# Substitutions in a minibinder against a stress-response A/B barrel protein

The target was a stress-response A/B barrel domain-containing protein from the Terrabacteria group.

Target sequence: MLRHVVMFGWKPEVPAEKVREIEDAFRALPARIPQVAAFEWGTDVSVQGFSRGFTHCFVVSFASEADRDGYQAHPDHQAFIALSRPNVAQLLTFDYFTTT

Starting binder sequence: SESEEELLFELRIVMVVMVRRLARRGGARNESARESVRREFRRLVRELREALRGDPELQRELREIEEQFEEVFRNLDRPDFWAFLFI

Folding the sequences together gives this model.
């Protein structure tokens, strides 16, 4: 399984309702993009203060690298980029293959 | 048609792969590599434009893909811009 981890930190001026709109849009992608094998997400609940401004973490799973390519090329993913990009102060991506 | 729609989806995949290739290993600083990729992509667009002559809606989608590629290409010096293709 290929895990595609995406973390966001939002610009200070972005209101909570806009963040909620982006959350809902990302959550809608698995049903629209058949290449997505699994999807989970959450917000930071760490108590140590080392999240460095990141508040959101999304994990999109794929059966293969080809499925990740198809996801990234999908028009609905492109629409999600257009919605999310203007609001993001920090982006982190981290991809790995599971050993289990 | 479905086969023509599949060709446009494949072109979108090619765009993602080409941009990823340029983003790695300092490709954004290599003018020859950048121009080679731009030329290759433009050739694919021309071939598809001819193949899709009879379908104005698919021609419009092809132009949108072409415009997206060119915008990304103009912003290759901005990692914060093109990294979003890979979310």

All structures and binding effects described here were predicted by computation, not measured at the bench.

## V16M/L85W

V16M/L85W gave a worse predicted binder than the template, the best design so far, which here was the starting sequence. In binder helix 1, Met16 lay against target Gln72 and Ala73, as valine had. In helix 4, Trp85 only grazed the target, like the leucine before it. Binder Phe9 gained contact with target Ala73, while binder Arg12 lost target Pro75. The larger side chains thus found no new partners, and neither was kept.

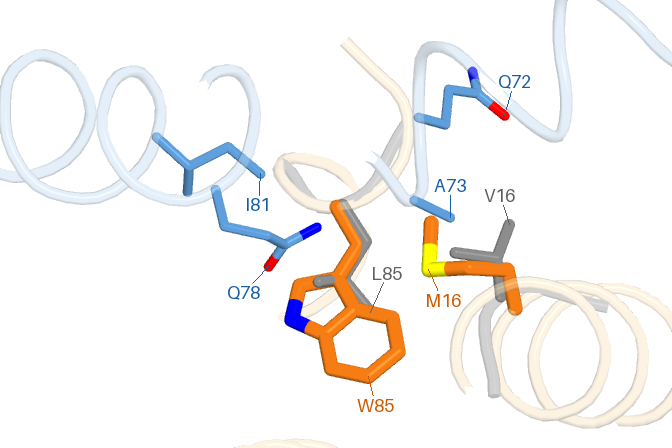
V16M/L85W beside target Gln72, Ala73, Gln78 and Ile81, with old side chains in gray, new ones in orange and target residues in blue. Here and below, any dashes link polar atoms that lie close in one sampled model; the text counts only contacts that most of the models share.

## R20P/F84I

Variant R20P/F84I had far lower predicted affinity than the template. Binder Arg20 had formed a salt bridge with target Asp69 and a hydrogen bond to target Gln72, while binder Phe84 had rested on target Arg85, Val88 and Leu91. The variant could not be placed reliably on the target. Proline removes the charge and tends to disrupt helices, and isoleucine lacks a broad ring, so either could have been responsible.

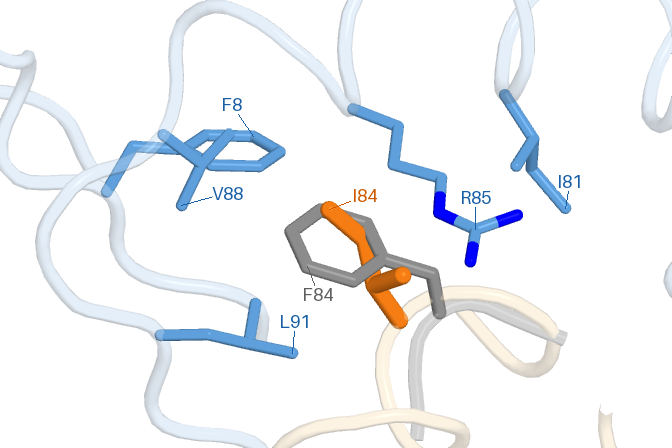
F84I with target Phe8, Ile81, Arg85, Val88 and Leu91.

## E31P/A83K

In the E31P/A83K variant, predicted recognition of the target improved over the template. Binder position 31, in helix 2, made no lasting target contact with either side chain, and binder Lys83 only brushed target Leu91, as alanine had. These contacts did not explain the gain. Both substitutions were carried forward in the new template.

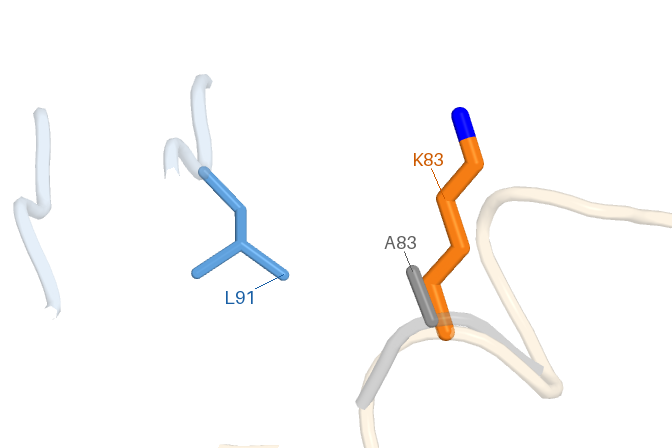
A83K beside target Leu91.

## S3A/L85I

S3A/L85I was expected to weaken binding. Binder position 3 stayed out of steady contact with the target. Binder Ile85 retained leucine's light contacts with target Gln72, His77 and Ile81, but not Gln78. A β-branched residue may have suited helix 4 less well, although such small contact changes offered little explanation. The template was retained.

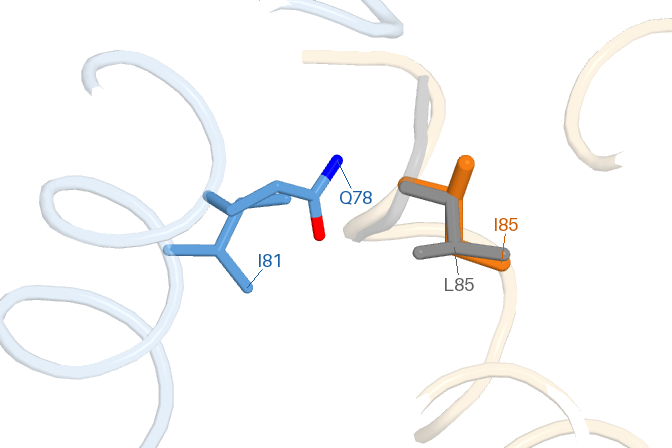
L85I beside target Gln78 and Ile81.

## R12M/I13N

R12M/I13N produced a far worse predicted binder. In helix 1 of the template, Arg12 had packed against target Ala73 and Pro75, and Ile13 against target Gly70 and Ala73. No dependable bound arrangement emerged for the variant. Glycine and alanine leave a shallow surface that a nonpolar side chain can cover, so polar asparagine was plausibly a poor match, but its effect could not be separated from the loss of arginine.

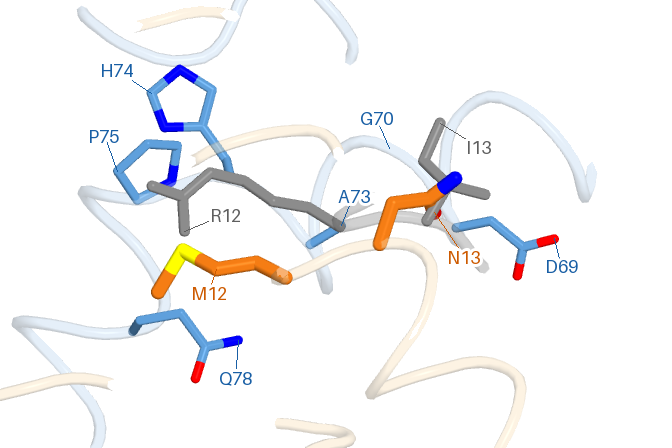
R12M/I13N with target Asp69, Gly70, Ala73, His74, Pro75 and Gln78.

## R12A/I87L

For R12A/I87L, computed affinity fell far below that of the template. Binder Ala12 kept only a faint contact with target Ala73. At the binder's C terminus, Leu87 preserved the backbone hydrogen bonds to target His4 and Tyr71 and the packing against Phe80 and Leu91, but traded target Val6 and Ile81 for Phe8. Side-chain shape may therefore have mattered in this hydrophobic pocket, alongside the packing lost at binder position 12.

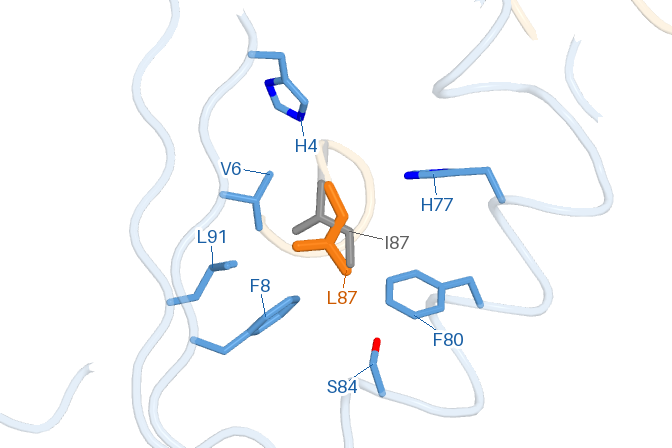
I87L among target His4, Val6, Phe8, Phe80 and Leu91.

## R20E/F84T

In the R20E/F84T variant, modelled recognition was far poorer than in the template. The binder's position was too uncertain to assign new contacts. Glutamate at binder position 20 would put a negative charge near target Asp69, formerly a salt-bridge partner. Small, polar threonine at position 84 would cover less of target Val88 and Leu91 than phenylalanine had. Both changes could have contributed.

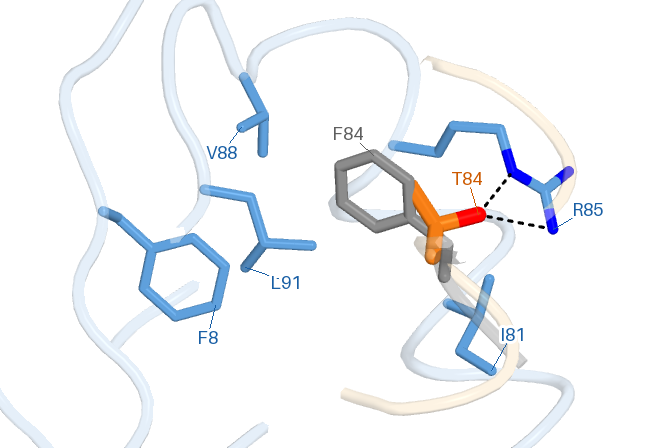
F84T with target Phe8, Ile81, Arg85, Val88 and Leu91.

## S3A/F81H

The prediction marked S3A/F81H as a worse binder. Binder Ala3 made no stable target contact. In helix 4, His81 kept phenylalanine's packing against target Arg85 and added a hydrogen bond to it. Binder Phe9 also gained contact with target Ala73, and binder Gln68 a hydrogen bond to target Gln78. These additions left the decline unexplained, and the template stood.

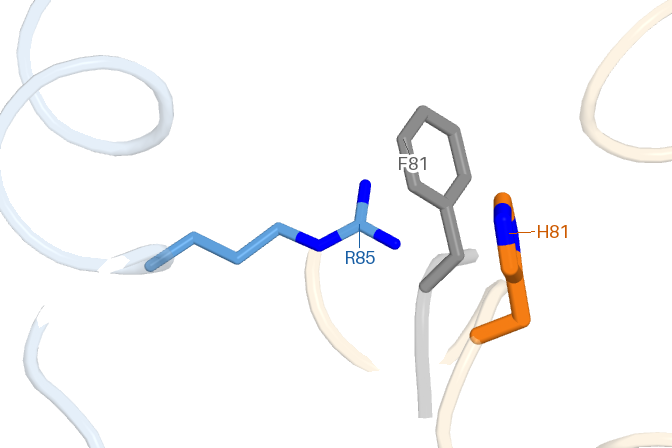
F81H beside target Arg85.

## V16L/F86H

V16L/F86H yielded a far worse predicted binder. Binder Val16 had lain against target Gln72 and Ala73. Binder Phe86, in helix 4, had also packed against Gln72, while its backbone hydrogen-bonded to target His4 and Gln72. The variant gave no trustworthy complex. Leucine may have crowded the target helix, or the more polar histidine may have supported the binder's terminal segment less well.

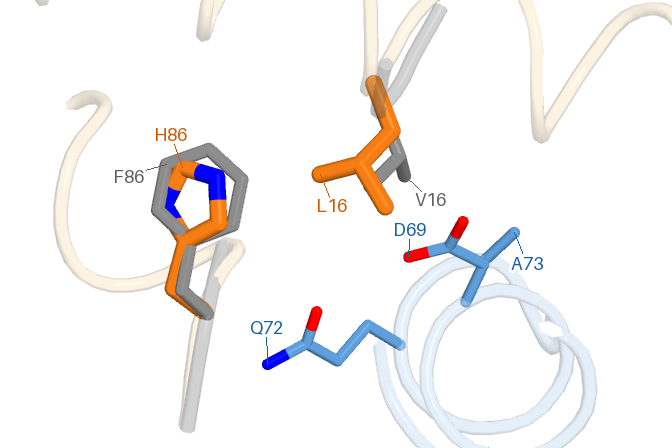
V16L/F86H with target Asp69, Gln72 and Ala73.

## R12L/Q68S

Variant R12L/Q68S had much lower computed affinity than the template. Binder Leu12 still met target Pro75 but no longer Ala73. In binder helix 3, Ser68 lost glutamine's marginal contact with target Gln78. Arginine's long side chain may have spanned target Ala73 and Pro75 better than leucine, alanine or methionine could, although none of those replacements was tested alone.

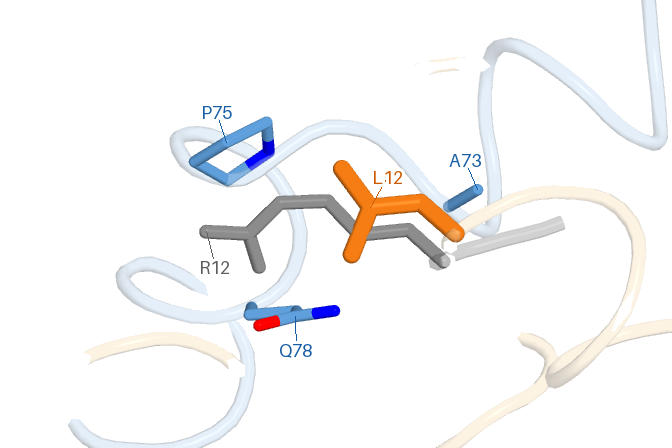
R12L with target Ala73, Pro75 and Gln78.

## F9Y/M15A

In the F9Y/M15A variant, predicted recognition was better than in the template. In binder helix 1, Phe9 had packed against target Gly70 and His74. Tyr9 kept those contacts, extended them to target Ala73 and Pro75, and hydrogen-bonded to target Gln35 and the Gly70 backbone. Binder position 15 had no persistent target contact before or after.

Adding a hydroxyl within reach of polar partners, while preserving the ring, was the likelier source of the gain, though M15A could have contributed. Both substitutions joined E31P/A83K in the template.

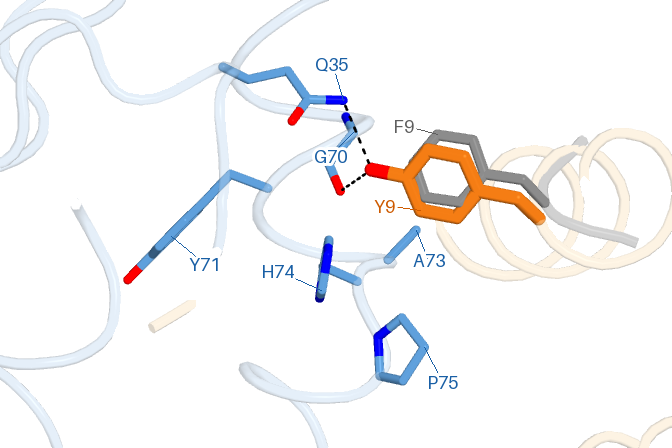
F9Y with target Gln35, Gly70, Tyr71, Ala73, His74 and Pro75.

## F69L/I87Y

F69L/I87Y was expected to bind far more weakly than the new template. Binder Leu69, in helix 3, lost a glancing contact with target Gln78. Binder Tyr87 kept isoleucine's hydrophobic partners and added hydrogen bonds to target Ser84 and the Arg85 backbone, but lost its own backbone bond to target Tyr71. Binder Phe86 lost its backbone bond to target His4, and binder Phe81 its packing against target Arg85. The bulky ring may have displaced the terminal segment.

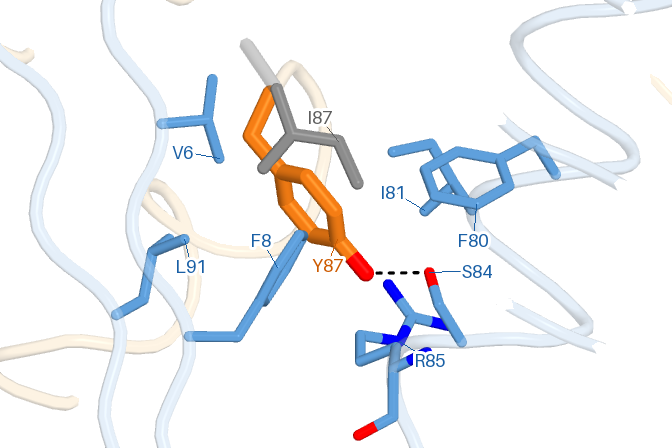
I87Y among target Val6, Phe8, Phe80, Ile81, Ser84, Arg85 and Leu91.

## F81L/F86Y

F81L/F86Y made a worse predicted binder. Binder Leu81 formed a backbone hydrogen bond to target Arg85 in place of ring packing, while binder Tyr86 reproduced phenylalanine's contacts. Elsewhere, binder Arg12 shifted from target Pro75 to Gln78, binder Val17 reached target Asp69, and binder Ile87 lost target Phe8. The lost packing may have outweighed the new contacts.

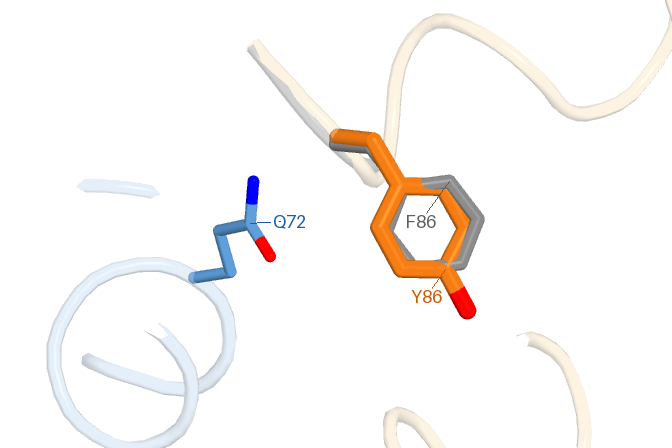
F86Y beside target Gln72.

## L85Q/F86L

For L85Q/F86L, modelled affinity was far lower than the template's. Binder Gln85 skimmed the same target residues as leucine had. Binder Leu86 kept the backbone hydrogen bond to target Gln72, but lost both the packing against it and the backbone bond to target His4. This suggested that the ring helped position the backbone, although a cost from Gln85 could not be excluded.

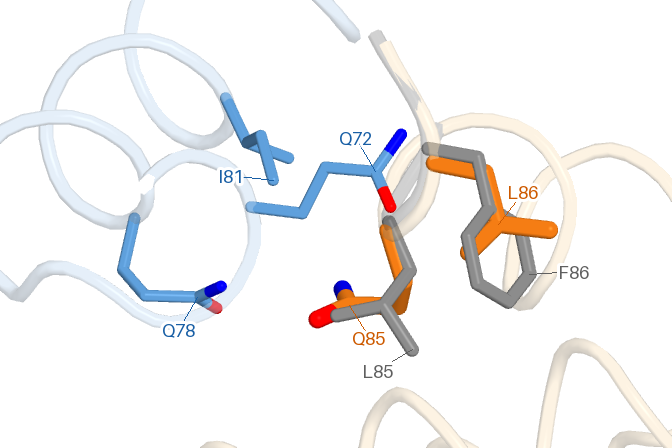
L85Q/F86L with target Gln72, Gln78 and Ile81.

## Y9F/F81H

In the Y9F/F81H variant, computed recognition was much poorer than in the template. Binder Phe9 lacked tyrosine's hydrogen bonds to target Gln35 and Gly70 and its packing against Ala73 and Pro75. Binder His81 added hydrogen bonds to target Arg85, and binder Lys83 settled against target Leu91, yet these did not compensate. The result fitted a useful role for the hydroxyl, though F81H had also appeared in an earlier unfavorable variant.

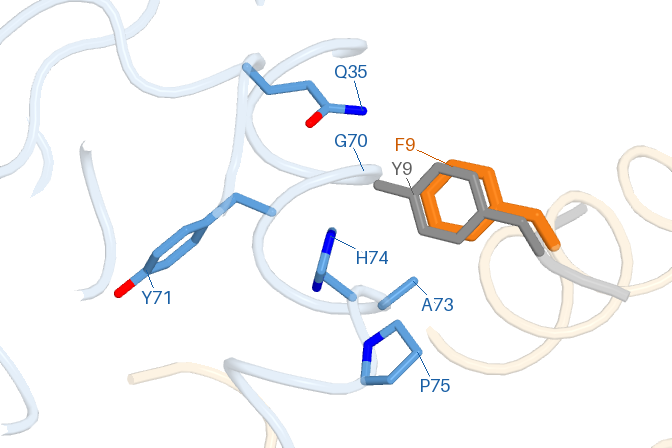
Y9F with target Gln35, Gly70, Tyr71, Ala73, His74 and Pro75.

## Y9L/F84Y

The prediction marked Y9L/F84Y as a far worse binder. Binder Leu9 held none of tyrosine's contacts. Binder Tyr84 still rested on target Arg85, Val88 and Leu91, although binder Ile87 lost target Ile81. Disengagement at position 9 was the most apparent explanation, but a hydroxyl near the hydrophobic patch may also have been costly.

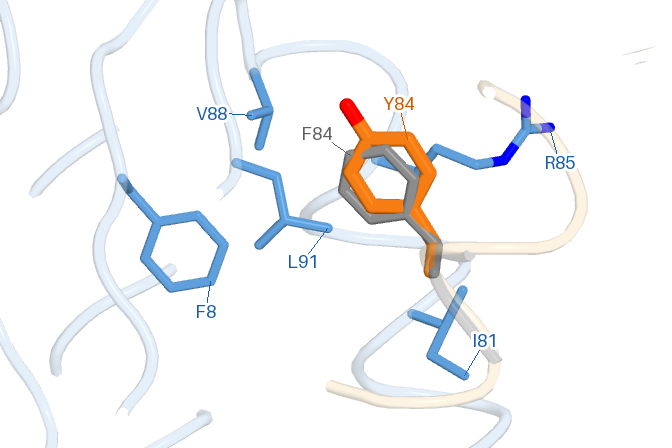
F84Y with target Phe8, Ile81, Arg85, Val88 and Leu91.

## F84Y/F86H

F84Y/F86H gave a much worse predicted binder. The template's Phe84 had covered target Arg85, Val88 and Leu91, and its Phe86 had lain against target Gln72. With both rings made more polar, no reliable binding geometry was found. Each substitution had already accompanied a large decline, suggesting a preference for phenylalanine without isolating either position.

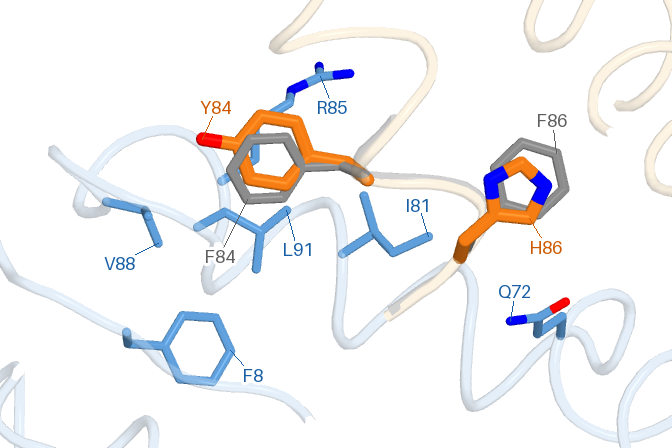
F84Y/F86H with target Phe8, Gln72, Ile81, Arg85, Val88 and Leu91.

## The resulting design and the target's preferences

The best design carried F9Y/M15A/E31P/A83K. It was predicted to bind far better than the starting sequence, and its interface was modelled with confidence.

Final binder sequence: SESEEELLYELRIVAVVMVRRLARRGGARNPSARESVRREFRRLVRELREALRGDPELQRELREIEEQFEEVFRNLDRPDFWKFLFI

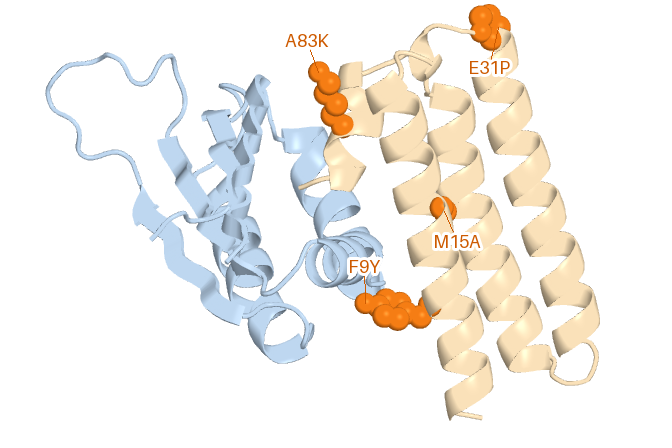
The final complex, with the target in pale blue, the binder in pale orange and side chains that differ from the start as orange spheres.

The predictions favored a binder that engaged the target through two regions, although paired substitutions left each individual preference an inference. In binder helix 1, they favored tyrosine at position 9, combining ring packing with hydrogen bonds to target Gln35 and Gly70. The binder's long Arg12 and nonpolar Ile13 and Val16 covered the target helix between Gly70 and Pro75, while its positive Arg20 paired with target Asp69.

At the binder's C-terminal end, they favored phenylalanine at position 81 against target Arg85, at 84 against target Arg85, Val88 and Leu91, and at 86 against target Gln72. Binder Ile87 occupied the pocket formed by target Val6, Phe8, Phe80, Ile81 and Leu91, and the backbone of the last two binder residues hydrogen-bonded to target His4, Tyr71 and Gln72.

The predictions disfavored variants that replaced binder Arg12 or Arg20, enlarged Val16, made Ile13 polar, exchanged Leu85, reshaped Ile87, or turned Phe81, Phe84 or Phe86 into aliphatic or more polar residues. Extra hydrogen bonds were not enough in themselves: they accompanied a gain at position 9, where the existing packing was preserved and extended, but not at positions 81 or 87.